# Editing a nanobody against a Rhizobium DUF6894 protein

The starting design is a nanobody (VHH) that lays its CDR3 across helix, strand and loop residues of a DUF6894 domain-containing protein from an unclassified Rhizobium. All structures and binding effects here are computer predictions, not measurements.

Target sequence (possibly one domain of the protein): MPIYFLHIRHSDSVDEDLEGASFDTLDEATSNAAGALRELVAQNLRAARQIDIYGIEITDPTGAVVASVSVEDAVLRELYQKDR

Starting nanobody: DVQLVESGGGLVNPGGSLRLSCAASGRTSSIVAMGWFRQAPGKEREFVVAISRRGRTKDAVSLEGRFTISRDNAKNTVYLQINSLRPEDTAVYYCASRPYYFGLRDFGEEYFNYWGQGTLVTVSS

Predicted complex (target, then binder):
């Protein structure tokens, strides 16, 4: 299984993923990252904390950026598409 | 699906040690991290320690390093070594696993989707 590194972007920093995780495909890694973003935002909302999470940048073992997922796409678009 | 079965609980004296086991079965390839939680009588369930599939660990700072997680990949089993046991450590200990990758961050129980039935540890007073 390919290994991907899922780095969390904050307003002033990147929380680097030094471990990585295995996914069958980049699409699966991207879907997992979107799920992770939704869970992180939901938990901060429940706690009434300010949300300082903007997205996840996905890199391969060479450090190349192969995808990114934004909170706008993973969370906000779903929340504000009431009329579809 | 993933099934988790804890074992190793029991009655121990203060200052003693105990090792708990959690055997995983089923679709274990979906597990990104495993961890231990505990729930003392009258309290909310709290995070103890977790280990990633690649072997990195994170523990709760309040437990003062007395709780160590390890893993046997060949057996799909994680262990919790509990040292210097105190009466306050009396709780049901739960093994849990999760499918979404956060590295070793954000260990709220809502991020864990599969749970064992728990094993009771009683530390005599």
């Amino acid at each position: 299984m390919p290994i991907y590194f899922l780095h969390i972007r904050h307003s002033d920093s990147v929380d680097e993923d030094l471990e990585g995780a295995s996914f069958d495909t980049l699409d699966e890694a991207t879907s997992n990252a979107a799920g992770a973003l939704r869970e992180l935002v939901a938990q901060n909302l429940r706690a009434a904390r300010q949300i300082d999470i903007y997205g996840i940048e996905i890199t391969d073992p060479t450090g190349a950026v192969v995808a990114s997922v934004s909170v706008e796409d993973a969370v906000l678009r779903e929340l504000y598409q009431k009329d579809r | 699906d993933v099934q988790l079965v804890e074992s190793g609980g029991g009655l121990v004296n203060p200052g003693g040690s105990l090792r708990l086991s959690c055997a995983a079965s089923g679709r274990t390839s979906s597990i990104v991290a495993m961890g231990w939680f505990r729930q003392a009588p009258g309290k909310e369930r709290e995070f103890v320690v977790a280990i990633s599939r690649r072997g990195r660990t994170k523990d709760a700072v309040s437990l003062e390093g007395r709780f160590t997680i390890s893993r046997d990949n060949a057996k799909n089993t994680v262990y919790l070594q509990i040292n210097s046991l105190r009466p306050e450590d009396t709780a049901v200990y739960y093994c849990a696993s999760r499918p979404y990758y956060f590295g070793l961050r954000d260990f709220g129980e809502e991020y864990f989707n599969y749970w064992g039935q728990g094993t009771l540890v009683t530390v005599s007073s």

Residues are numbered sequentially along each chain, not by an antibody scheme. In the binder's CDR2, Ser52, Arg54 and Arg56 gather around target Glu19. In CDR3, Tyr100 and Phe102 lie against a target helix, Tyr101 reaches target Leu6, Asp17, Gly20, Ala21 and Asn32, Arg105 pairs with target Asp15, and Glu110 and Tyr111 meet target Gln43. Each mutant carries edits to the binder and is compared with the baseline, the best design so far.

1. What happens with Arg53 to Glu and Phe102 to Leu? The pair is predicted to be harmless, and the baseline stays. Glu53 adds a hydrogen bond to the backbone of target Ser22, while the smaller Leu102 keeps target Leu40 but loses Ala36 and Glu39. Gain and loss may cancel.

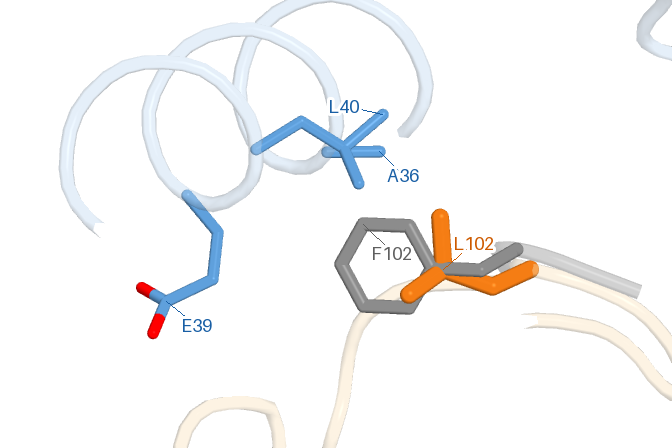
Phe102 to Leu beside target Ala36, Glu39 and Leu40, with the old side chain gray, the new one orange and target residues blue. These views use one predicted model apiece and draw its polar contacts as dashes; the text goes by what most predictions agree on, which may be fewer bonds.

2. How does a mutant with Arg54 to Leu, Tyr100 to Arg, Phe102 to His and Arg105 to Lys fare? It scores below the baseline. No reliable placement emerges, so its contacts are unknown. Replacing both helix-facing aromatics with more polar residues may be costly, as may losing Arg54's hydrogen bond to target Glu19.

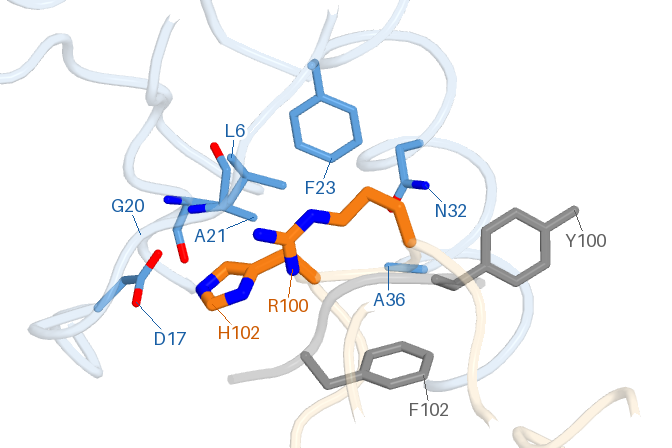
Tyr100 to Arg and Phe102 to His, laid onto the earlier pose near target Asn32 and Ala36.

3. What about Ile31 to Val in CDR1 with Arg53 to Thr in CDR2? The predicted effect is positive, making this the new baseline. Neither position holds a lasting contact with the target before or after, so contacts do not explain the gain.

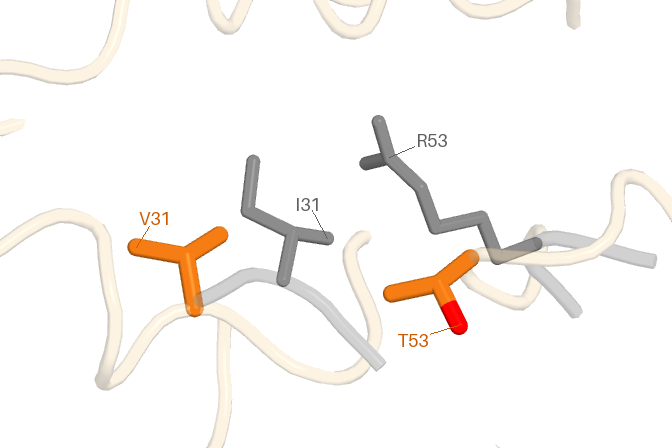
Arg53 to Thr and Ile31 to Val, with no target residue close enough to draw.

4. What follows from Arg54 to Leu, Tyr100 to Ser, Tyr101 to Phe and Leu104 to Ile? The set is predicted to weaken binding greatly. The model cannot place this mutant with confidence. Phe101 lacks the hydroxyl that probably anchors Tyr101 near target Asp17 and Gly20, and Ser100 offers the target helix little surface, but no edit can be singled out.

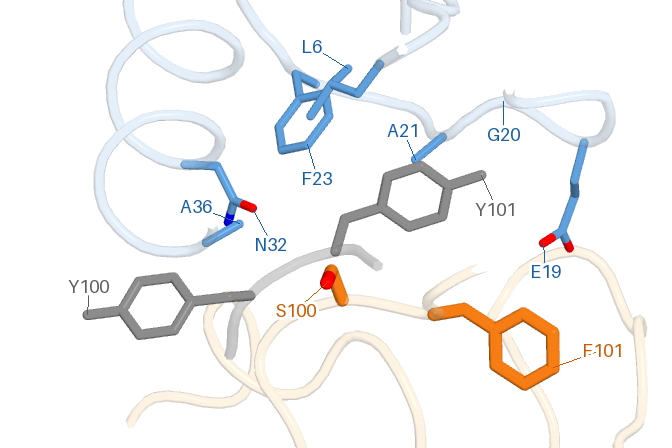
Tyr101 to Phe and Tyr100 to Ser, laid onto the earlier pose near target Leu6, Gly20, Asn32 and Ala36.

5. What does Tyr101 to Leu do alone? It is predicted to diminish binding. The tyrosine nestles against target Leu6 and Ala21 while hydrogen bonding to target Asp17 and the Gly20 backbone. Leucine has neither ring nor hydroxyl, and the pose becomes uncertain, suggesting that hydrophobicity alone is insufficient here.

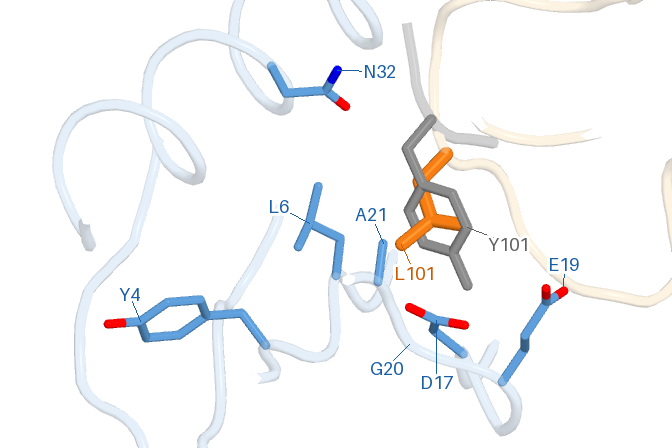
Tyr101 to Leu with target Leu6, Asp17, Gly20 and Ala21.

6. How do Lys58 to Glu, Arg98 to Asn, Leu104 to His and Tyr111 to Asp work together? They are predicted to boost binding, and all join the baseline. Leu104 only grazed target Glu19, whereas His104 rests against target Asp17 and hydrogen bonds to it through its own backbone. Asp111 trades the tyrosine's packing for a hydrogen bond to target Gln43. Positions 58 and 98 stay off the interface. Elsewhere some contacts fade, but salt bridges form from Arg56 to target Glu19 and from Glu110 to target Arg49.

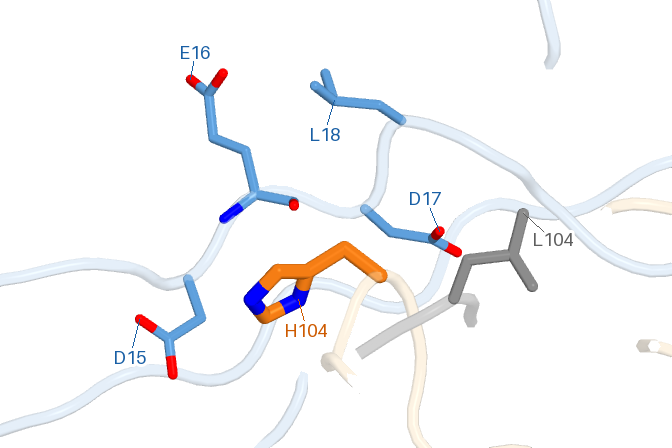
Leu104 to His near target Asp17 and Leu18, with the old binder laid onto the new pose.

7. What if His104 to Leu restores the original residue? The predicted effect is strongly negative. Leu104 lets go of target Asp17, and Arg56 loses its salt bridge to target Glu19. This isolates His104 as important in this baseline, perhaps because a polar ring suits the acidic target loop better than leucine does.

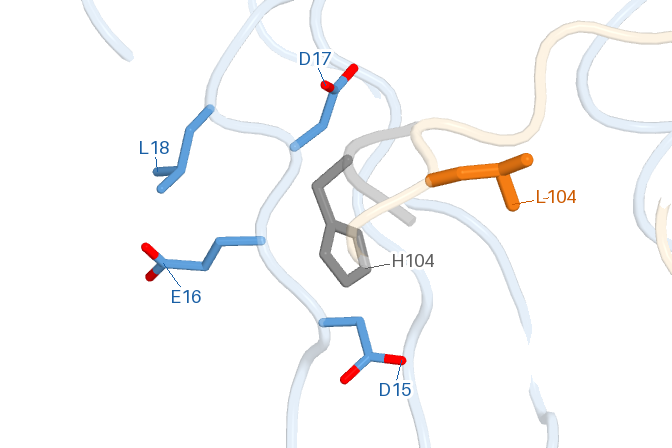
His104 to Leu beside target Asp15, Glu16, Asp17 and Leu18.

8. And His104 to Leu combined with Asp111 to Glu? This mutant scores far below the baseline. It finds no dependable pose, leaving the hydrogen bonds to target Asp17 and Gln43 in doubt. Losing the histidine could suffice to explain the drop.

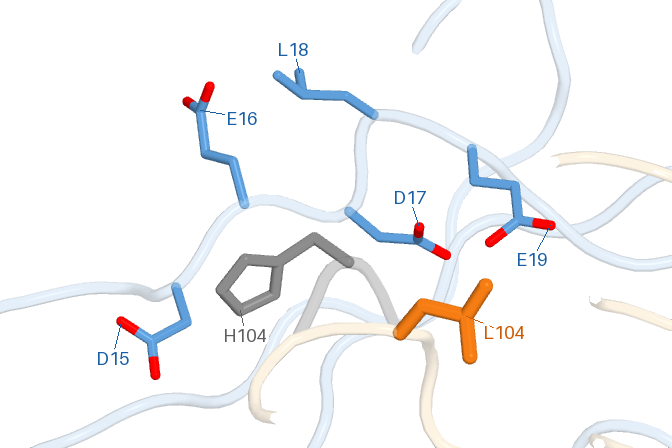
His104 to Leu, laid onto the earlier pose near target Asp17, Leu18 and Glu19.

9. What comes of Arg56 to Trp and Tyr101 to Arg? The pair is predicted to be very harmful. Its placement is unresolved. Tryptophan cannot keep a salt bridge with target Glu19, and a flexible, charged arginine probably replaces the tyrosine ring poorly beside target Leu6 and Ala21.

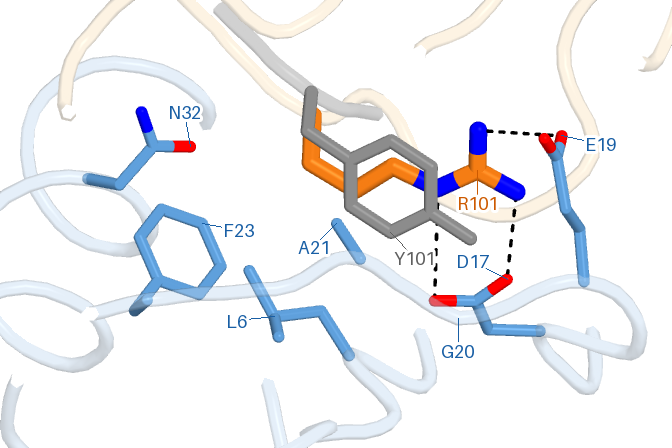
Tyr101 to Arg with target Leu6, Asp17, Gly20 and Ala21.

10. How does Gly108 to Arg in CDR3 fare? It is predicted to be helpful and enters the baseline. Neither residue engages the target consistently. The added positive charge might complement this acidic target, or the loop might stiffen, but the contacts show no cause.

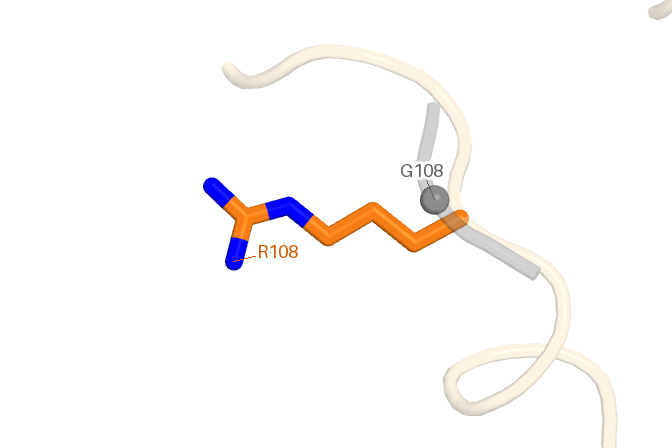
Gly108 to Arg, with no target residue near enough to show.

11. What happens with Tyr101 to Trp, His104 to Leu, Asp111 to Glu and Asn113 to Leu? Together they are predicted to diminish binding sharply. Trp101 keeps much of the tyrosine's site but loses target Phe23 and the hydrogen bond to target Gly20. Leu104 and Glu111 disengage, and Leu113 touches target Glu39 without Asn113's hydrogen bond. Glu110 also releases target Gln43 and Arg49, so the damage appears widespread.

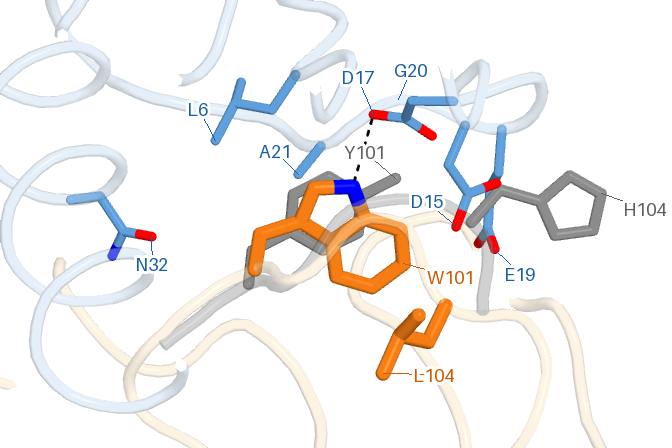
Tyr101 to Trp and His104 to Leu near target Leu6, Asp17, Gly20 and Ala21.

12. What about Tyr101 to Glu with Gly103 to Ile? The predicted effect is heavily negative. No trustworthy pose results. Glu101 would put negative charge beside target Asp17, and a branched Ile103 may crowd the spot where glycine just brushes target Leu6 and Asp17.

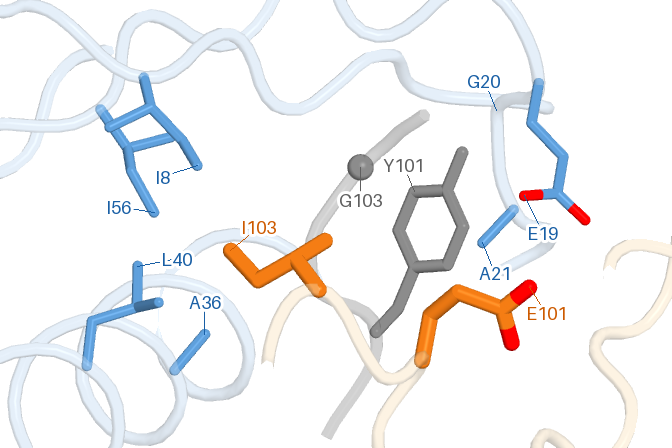
Tyr101 to Glu and Gly103 to Ile, with target Ile8, Gly20, Ala21 and Leu40 among the residues drawn.

13. What does Glu110 to Leu do? It is predicted to weaken binding severely. Glu110 lies against target Gln43, hydrogen bonds to it through the backbone and pairs with target Arg49; Leu110 keeps none of this. New salt bridges from Arg105 to target Asp15 and from Asp111 to target Arg46 apparently cannot compensate.

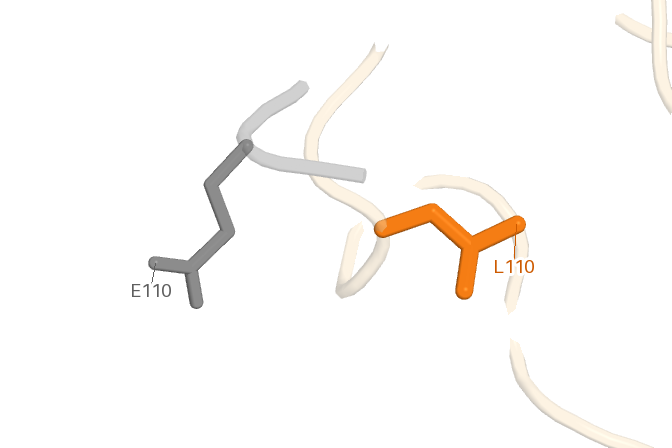
Glu110 to Leu, with the old binder laid onto the new pose and no target residue within drawing range.

14. How does Gly103 to His compare? It scores below the baseline. His103 reaches much further than glycine, touching target Ile8, Asp15 and Asp17 and hydrogen bonding to the backbone of target Leu6 and Asp15. However, Glu110 loses its bonds to target Gln43 and Arg49, so the bulk may shift CDR3 at a net cost.

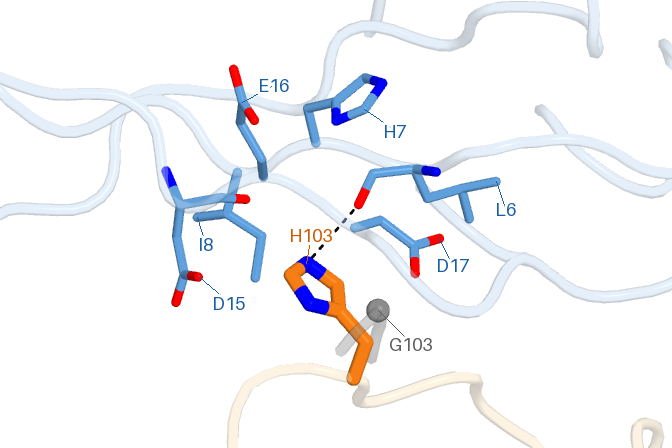
Gly103 to His with target Leu6, Ile8, Asp15 and Asp17.

15. What follows from Ser52 to Thr, Tyr100 to Trp, Tyr101 to Trp and Asp111 to Gly? The combination is predicted to be highly harmful. Thr52 and Trp100 preserve their predecessors' contacts. Trp101 again loses target Phe23 and the Gly20 hydrogen bond, and Gly111 only skims target Gln43. Glu110 switches from target Arg49 to Arg46, while Arg108 comes near Arg49, a possible repulsion.

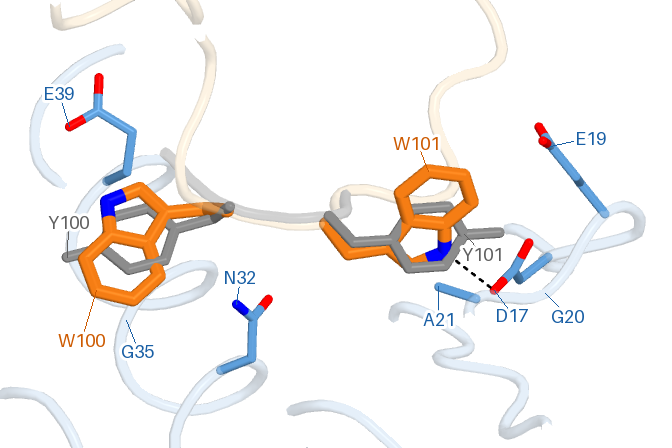
Tyr101 to Trp and Tyr100 to Trp near target Asp17, Gly20, Asn32 and Glu39.

16. And Ser52 to Asn with Asp111 to Glu? The predicted effect is negative. Both keep their hydrogen bonds, to target Glu19 and Gln43 respectively. Yet Tyr100 slips off target Glu39 and Glu110 loses its bonds to target Gln43 and Arg49, suggesting that the longer side chains disturb the fit.

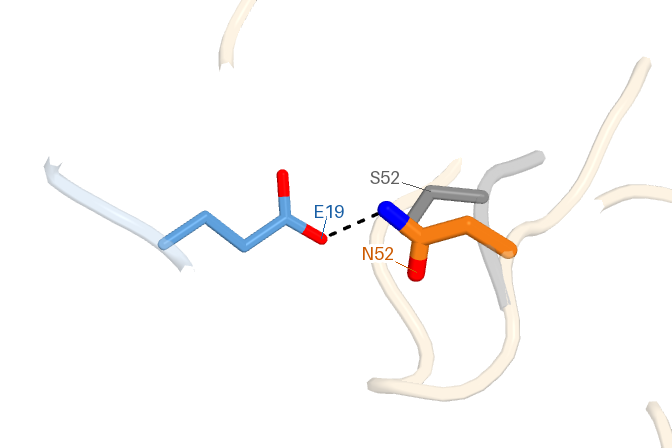
Ser52 to Asn beside target Glu19.

17. What do Ser29 to Phe and Val31 to Phe do in CDR1? They are predicted to strengthen binding, and both are kept. Phe31 reaches target Phe23, which valine did not, while Phe29 stays clear of the target. Thr53 now meets target Ala21, and Arg54 adds a backbone hydrogen bond to target Glu19, though Arg56 packs less against it. The aromatic pairing is a plausible cause, but neither edit is tested alone.

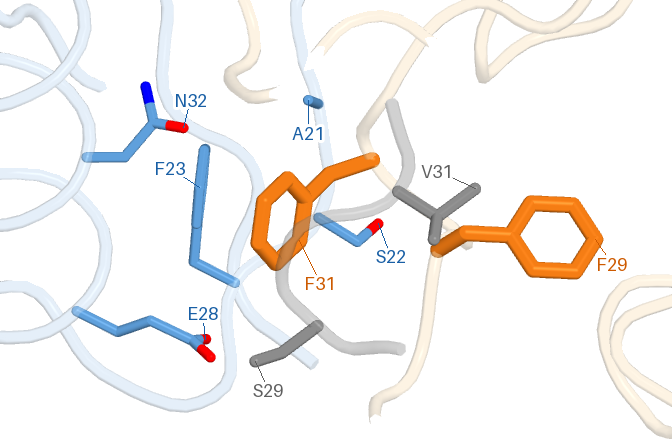
Val31 to Phe and Ser29 to Phe near target Ala21 and Phe23, with the old binder laid onto the new pose.

That mutant is the best overall, with a confidently modelled interface and a predicted score far above the start. It carries Ser29 to Phe, Ile31 to Phe, Arg53 to Thr, Lys58 to Glu, Arg98 to Asn, Leu104 to His, Gly108 to Arg and Tyr111 to Asp.

Final nanobody: DVQLVESGGGLVNPGGSLRLSCAASGRTFSFVAMGWFRQAPGKEREFVVAISTRGRTEDAVSLEGRFTISRDNAKNTVYLQINSLRPEDTAVYYCASNPYYFGHRDFREEDFNYWGQGTLVTVSS

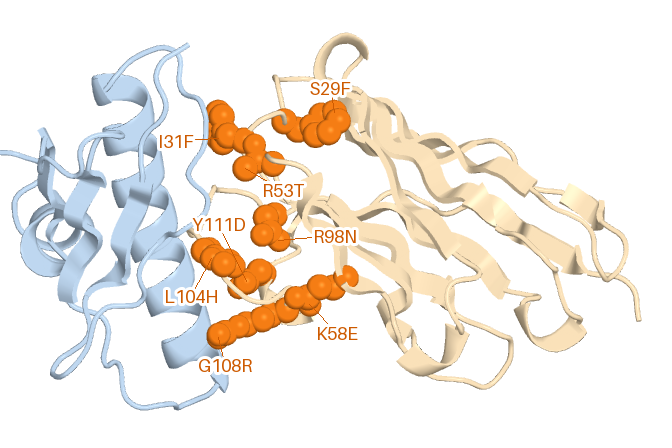
The final complex, with the target pale blue, the binder pale orange and side chains that differ from the start as orange spheres.

The predictions favor a binder with tyrosine at 101, combining ring packing with hydrogen bonds to target Asp17 and Gly20; histidine at 104 against the acidic target loop; and glutamate at 110 facing target Gln43 and Arg49. Evidence is less direct for aromatics at 100 and 102 along the target helix, phenylalanine at 31 beside target Phe23, aspartate at 111 by target Gln43, and Ser52, Arg54 and Arg56 around target Glu19. The predictions argue against replacing Tyr101, putting leucine at 104 or 110, or adding bulk at Gly103, where extra contacts seem to cost more than they bring.